User: The target is Sigma-70 region 2 from Chitinophaga.

Target sequence: MKRKVEQHNDKQLLRRLRTGDPNALNDAYRQYRVWLLVVATTYLTDEAEAKTLVEDFFIECWDKNLFKDVRVPLRTFLFKTLTERCKKQGIQINMYP

Starting binder: SEEEKKKIEKKVKELYDESESLYKKYEEMHKKGEKASEEEIKKLDKLLLEILEKILEVKSKLGKTEEDQQLLNALRNARRMVVEILEMQ

Computed backbone of the complex, before any changes:
């Protein structure tokens, strides 16, 4: 409960993303890229493919203005949307040892 | 070095055991319709990053012996367990 600062930063970041602030896109990418990469590599065995997918994911969110209608925490949106894309792309995920 | 490899092996076992213990906990919670708290989710996120760090360290510092591959596989299984917990949330 004392992690109010992190929640506040995510809410501010999402507001900035909704308004089309390109600095917010950079901030979100820097904050989440490593975490999203480890999530992506759970589904995609090729690290280069996973890195490209995370980068393309952020570009698409920006280009298609997907942040405008996000009504869940930014972390939740990023996790669910990325994992759905990874599952579509990576059939080998179901063979994980 | 031998000492460095033993330190890596110890950490890998710790990460795997923690991931497995958490997976069992949250699987039972999920069956009851219970969700992890925000603080528990932050702990899971941190654990996932620690697992990644160790995956990279094993890949960069250890060879491709069967034993080294077993360490990497354990880390990959730990990663999968933590991501599956997060999917339940």
């Amino acid at each position: 409960m004392k992690r109010k600062v992190e929640q506040h930063n995510d809410k501010q970041l999402l507001r900035r993303l909704r308004t089309g602030d390109p600095n917010a896109l950079n901030d979100a990418y820097r904050q989440y890229r490593v975490w999203l990469l480890v999530v992506a590599t759970t589904y995609l065995t090729d690290e280069a493919e996973a890195k490209t997918l995370v980068e393309d994911f952020f570009i698409e969110c920006w280009d298609k203005n997907l942040f405008k209608d996000v009504r869940v925490p930014l972390r939740t949106f990023l996790f669910k949307t990325l994992t759905e894309r990874c599952k579509k792309q990576g059939i080998q995920i179901n063979m994980y040892p | 070095s031998e000492e460095e490899k033993k330190k890596i092996e110890k950490k890998v076992k710790e990460l795997y055991d923690e991931s497995e213990s958490l997976y069992k906990k949250y699987e039972e919670m999920h069956k009851k319709g219970e969700k992890a708290s925000e603080e528990e989710i932050k702990k899971l996120d941190k654990l996932l990053l620690e697992i990644l760090e160790k995956i990279l360290e094993v890949k960069s510092k250890l060879g491709k012996t069967e034993e080294d591959q077993q360490l990497l596989n354990a880390l990959r299984n730990a990663r999968r367990m933590v991501v599956e917990i997060l999917e339940m949330q």

Advisor: Every structure and binding effect described here is computed, not measured.

User: Is E38K+L49K expected to increase the binder's affinity for the target?

Advisor: No, a decrease is expected. In the starting binder, L49 rests against the target's V34 and W35, while E38 only grazes its Q7. The variant has no reliable bound model. A charged lysine probably suits that hydrophobic patch poorly, though neither mutation is tested alone.

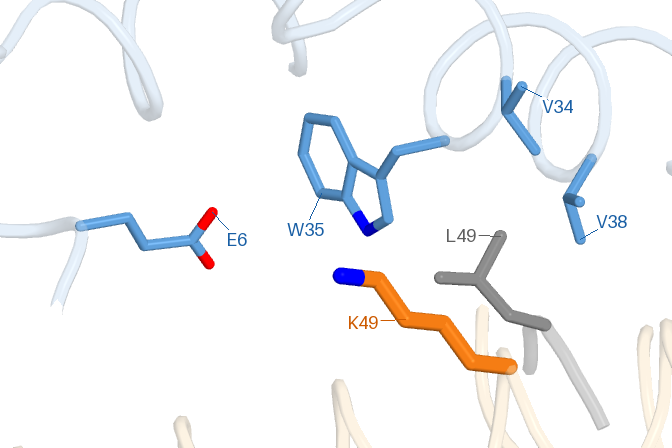
L49K near target V34, W35 and V38, with the old side chain gray, the new one orange and target residues blue. Here and below, any dashes link polar atoms that lie close in one sampled model; the description keeps to bonds found in a majority of the models.

User: Would K42E help or hurt the predicted interaction?

Advisor: Neither, really. K42, on binder helix 2, has no steady partner, and glutamate merely brushes the target's K4. The starting design remains the baseline.

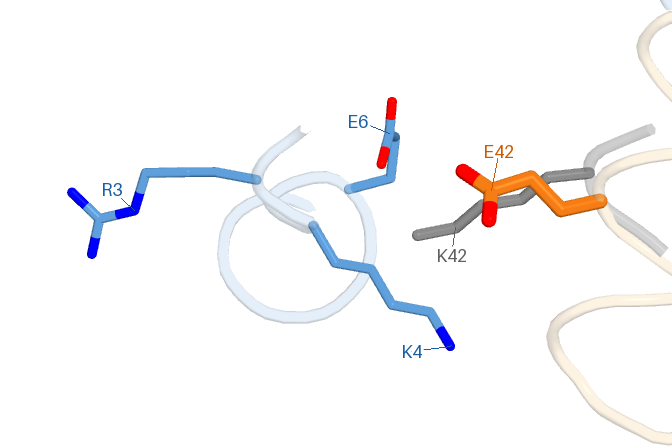
K42E beside target R3, K4 and E6.

User: Will the target be bound less tightly after K46D+E53D?

Advisor: No, it is predicted to be bound far more tightly, and this becomes the baseline. Neither original helix 2 residue has a lasting contact. Now D46 lies against target K4 and hydrogen bonds to the backbone of V5, while D53 forms a salt bridge with target R3.

The pose shifts too: binder D45 trades its hydrogen bond to target W35 for one to Q7 and meets V5, and binder L49 reaches target R3. Short acidic side chains seem to suit this basic loop, though the mutations share the credit.

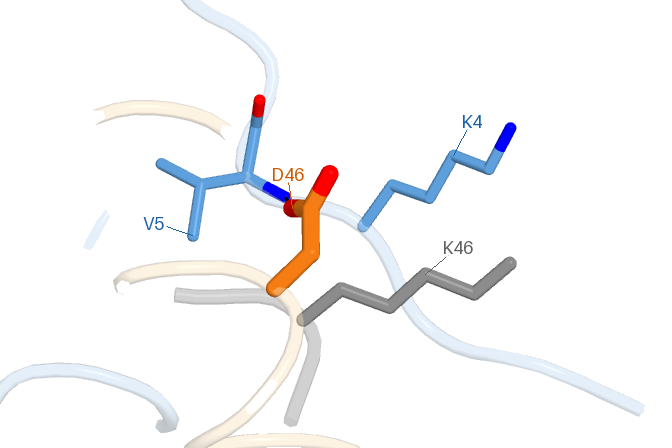
K46D with target K4 and V5.

User: Explain how L48F+L86A changes binding.

Advisor: It severely erodes predicted binding. In the baseline, L48 touches target W35 and V38, and L86, on helix 3, touches target F79. The variant cannot be placed with confidence. Phenylalanine may crowd one site, or alanine may leave a gap at the other.

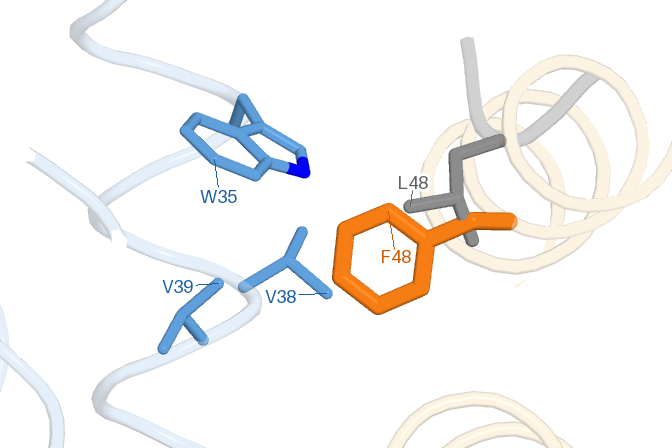
L48F near target W35, V38 and V39.

User: Classify L49W+E87F as affinity-enhancing, affinity-reducing or neutral.

Advisor: Strongly affinity-reducing, by prediction. Binder L49 nestles between the target's R3 to V5 stretch and its V34 and W35. Binder E87 hydrogen bonds to target Y43, touches F79 and pairs with K87. No dependable pose emerges, but tryptophan may be too bulky, and phenylalanine cannot make either polar link.

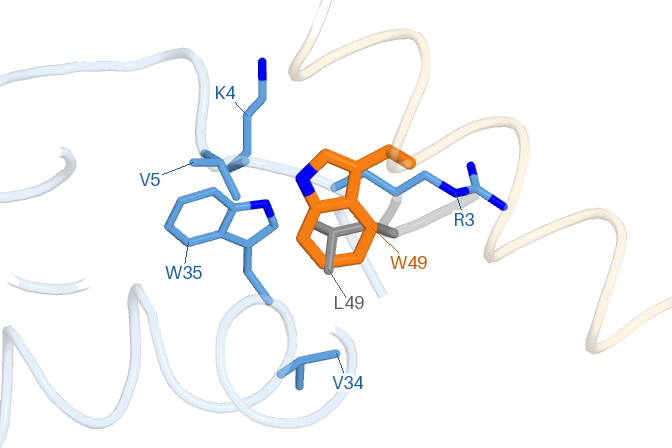
L49W among target R3, K4, V5, V34 and W35.

User: Is the D45Y+V83M variant a stronger binder?

Advisor: No, it is modelled as far weaker. Binder D45 makes a salt bridge to target R75 and a hydrogen bond to Q7, while binder V83 sits against target T42 and Y43. The new arrangement is uncertain. Losing the charge, adding bulk at either site, or both could be responsible.

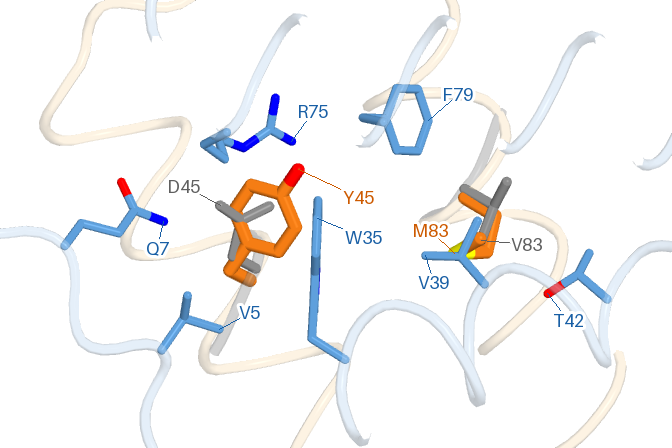
D45Y+V83M laid onto the baseline's pose, with target Q7, W35, T42, R75 and F79.

User: Is R80A expected to increase affinity?

Advisor: Yes, an increase is expected, and R80A joins the baseline. On helix 3, R80 leans on target T42 and hydrogen bonds to its backbone. Alanine only skims T42 and the target's I93 to M95, but binder N73 and R76 now meet target Y96, and binder N77 meets M95. Removing the long side chain plausibly lets the target's C-terminal tail settle against the helix.

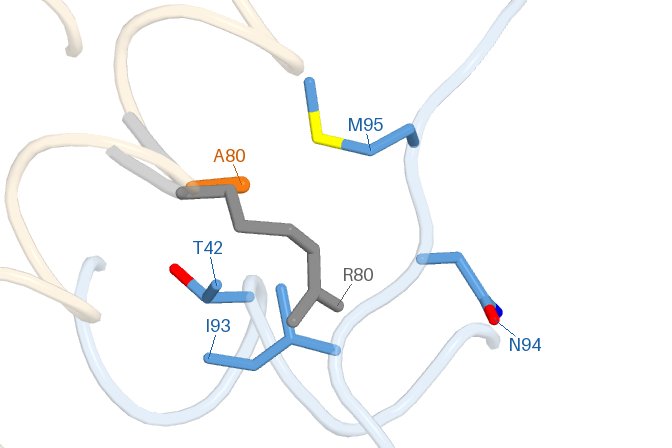
R80A with target T42, I93, N94 and M95.

User: Would K59L help or hurt the interaction?

Advisor: Hurt, and badly, the prediction says. K59 on binder helix 2 forms a salt bridge with target E47. Leucine cannot, which may explain why the variant has no convincing bound pose.

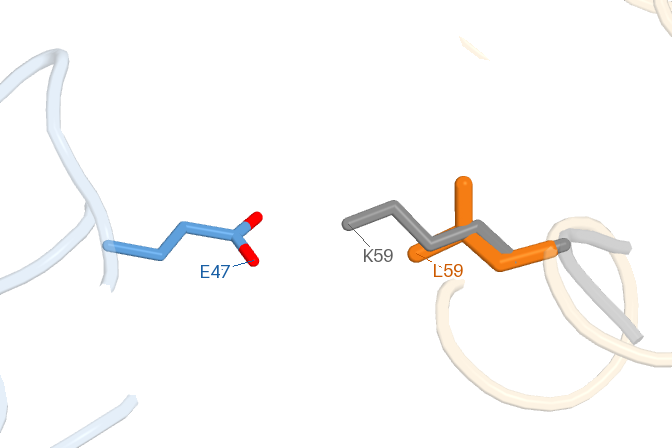
K59L laid onto the baseline's pose beside target E47.

User: Will the target be held less tightly after D45E+N73Q?

Advisor: Yes, far less tightly, as computed. Binder D45 fits among target V5, Q7, W35 and R75, and binder N73 touches target Y96. Each mutation keeps the chemistry but adds a methylene, so length may be the problem. With no trustworthy pose, this round cannot say at which site.

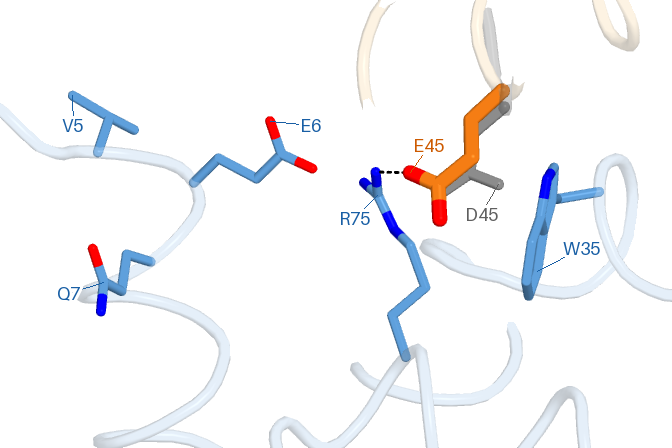
D45E near target V5, E6, Q7, W35 and R75.

User: Briefly, how does D46R change binding?

Advisor: It sharply erodes modelled binding. D46 holds target K4 and the V5 backbone, whereas arginine finds no stable partner. Binder K42 also loses a hydrogen bond to that backbone, and binder L48 and L49 part from target W35 and R3, respectively. A long, positive side chain is probably unwelcome beside this basic loop.

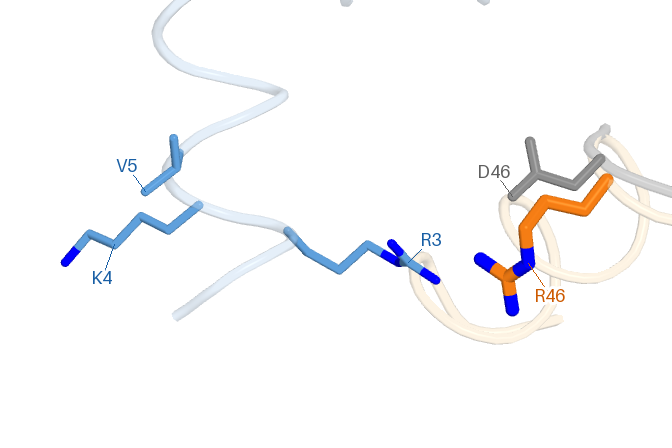
D46R beside target R3, K4 and V5.

User: Is N77Q affinity-enhancing, affinity-reducing or neutral?

Advisor: Affinity-reducing, in the prediction. Binder N77 lies against target M95 and Y96 and hydrogen bonds to the Y96 backbone. Glutamine keeps only a faint touch on M95. Binder N73 and R76 lose Y96 too, and binder R79 loses its hydrogen bond to target T42. The shorter amide seems better placed to hold the tail.

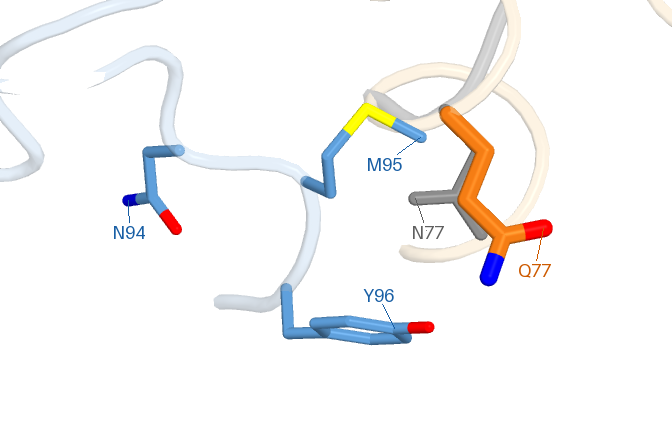
N77Q with target N94, M95 and Y96.

User: Does E50W+N77L make a stronger binder?

Advisor: No, it is predicted to be much weaker. E50 lightly touches target K2, while tryptophan makes no steady contact. Leucine only brushes target M95, and its side chain cannot hydrogen bond. Binder N73 and R76 again lose Y96, and binder K42 releases the target's V5 backbone. The tail's response echoes N77Q, but E50W may add to the damage.

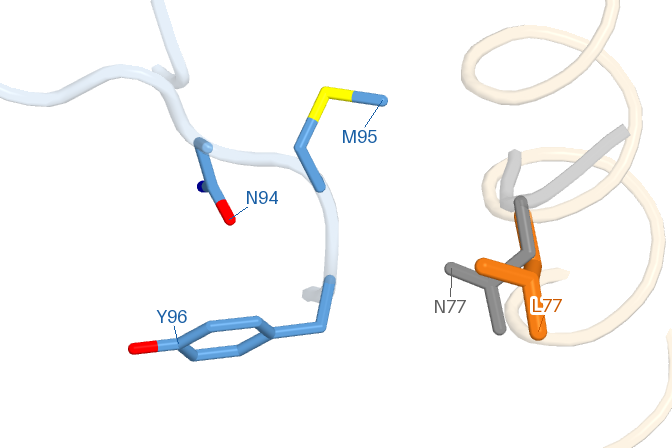
N77L near target N94, M95 and Y96.

User: Should we expect higher affinity from K42Q+E84L?

Advisor: Yes, a rise is expected, and both enter the baseline. Q42 keeps lysine's hydrogen bond to the target's V5 backbone and adds one to Q7. On helix 3, L84 packs against target I93, which glutamate hardly reaches. Either the added polar link or the hydrophobic pairing could account for the gain.

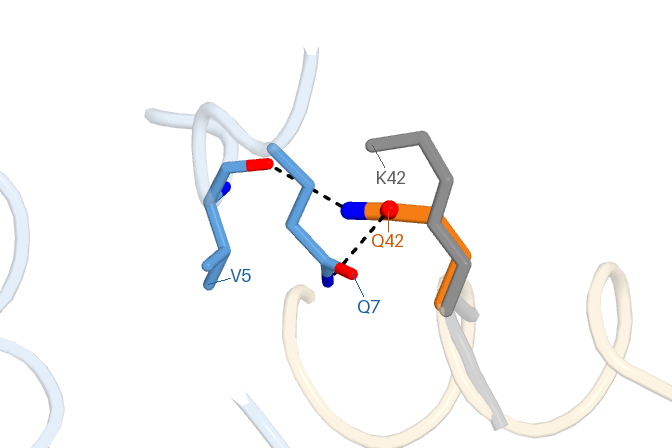
K42Q with target V5 and Q7.

User: Would E87K help or hurt?

Advisor: It is predicted to hurt. The binder's new lysine still hydrogen bonds to target Y43 and touches F79, but the salt bridge to the target's own K87 is gone. That suggests the negative charge itself matters here.

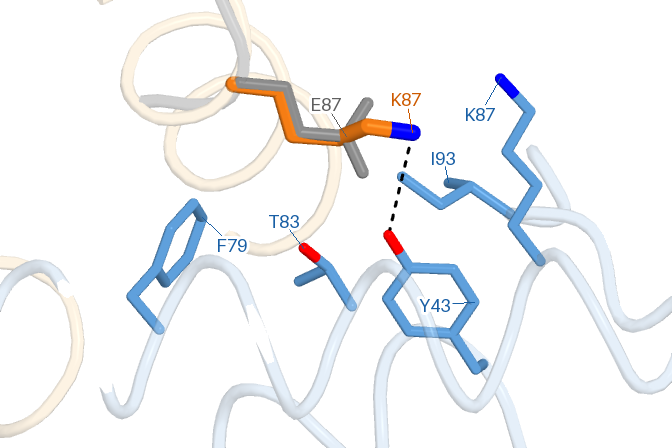
Binder mutation E87K near target Y43, F79 and K87.

User: Will L52W loosen the grip on the target?

Advisor: No, the modelled grip is tighter, and L52W is carried forward. Leucine on helix 2 touches target V38, while tryptophan spans both V38 and T41. There appears to be room for a broad ring to cover more of this target helix.

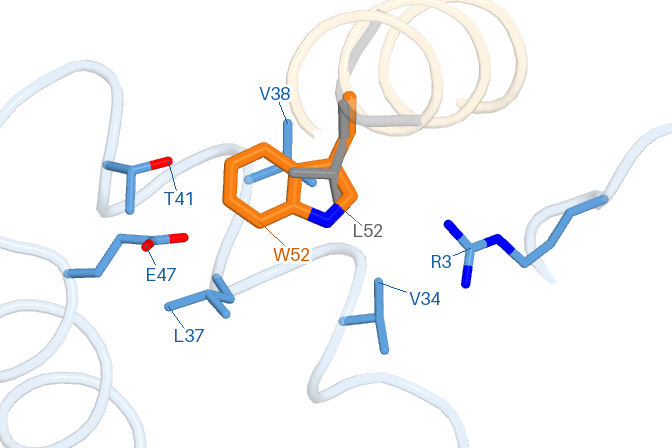
L52W near target V34, L37, V38 and T41.

User: What does D45E alone do to binding?

Advisor: It greatly erodes predicted binding. Glutamate retains the salt bridge to target R75 and the contact with W35, but loses V5 and Q7. Binder Q42 and D46 lose their hydrogen bonds to the V5 backbone, and binder L49 also separates from V5. The extra length apparently dislodges the loop even though the charge is preserved.

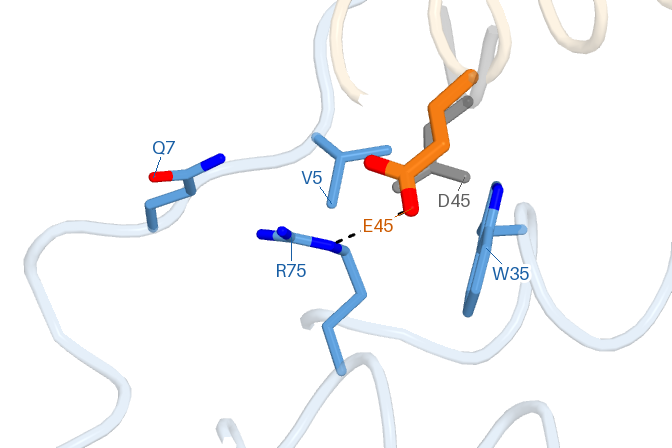
D45E among target V5, Q7, W35 and R75.

User: Which design ranks best overall?

Advisor: The one carrying K42Q+K46D+L52W+E53D+R80A+E84L. It is predicted to bind far better than the start, with a confidently modelled interface.

Its sequence: SEEEKKKIEKKVKELYDESESLYKKYEEMHKKGEKASEEEIQKLDDLLLEIWDKILEVKSKLGKTEEDQQLLNALRNARAMVVLILEMQ

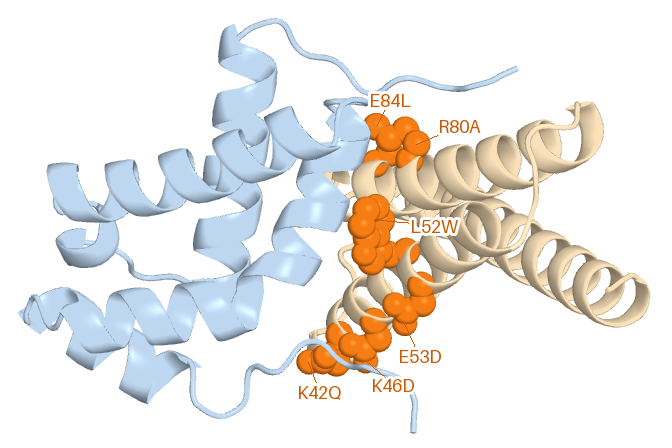
The whole final complex, with the target pale blue, the binder pale orange and side chains that differ from the start as orange spheres.

User: What does this target want from a binder?

Advisor: On binder helix 2, the predictions favor short acidic side chains at 45, 46 and 53, facing the target's basic N-terminal loop and R75, with Q42 adding hydrogen bonds to the loop. They favor leucines at 48 and 49 against target W35, tryptophan at 52 over target V38 and T41, and keeping lysine at 59, although its salt bridge is not evident in the final model.

On helix 3, they favor a small residue at 80 and asparagine at 77, which seem to let the target's tail lie against binder N73 and R76. The best design also has R79 hydrogen bonding to target T41 and T42, and hydrophobic residues at 83, 84 and 86 covering target Y43, F79 and I93. An acid is preferred at 87, opposite the target's lysine.

The predictions disfavor positive charge at binder positions 46 and 87, leucine at 59, and even slight lengthening of D45 or N77. Larger residues at 48, 49 or 83, lysine at 49, tryptophan at 50 and alanine at 86 also look risky, though that evidence comes only from paired mutations.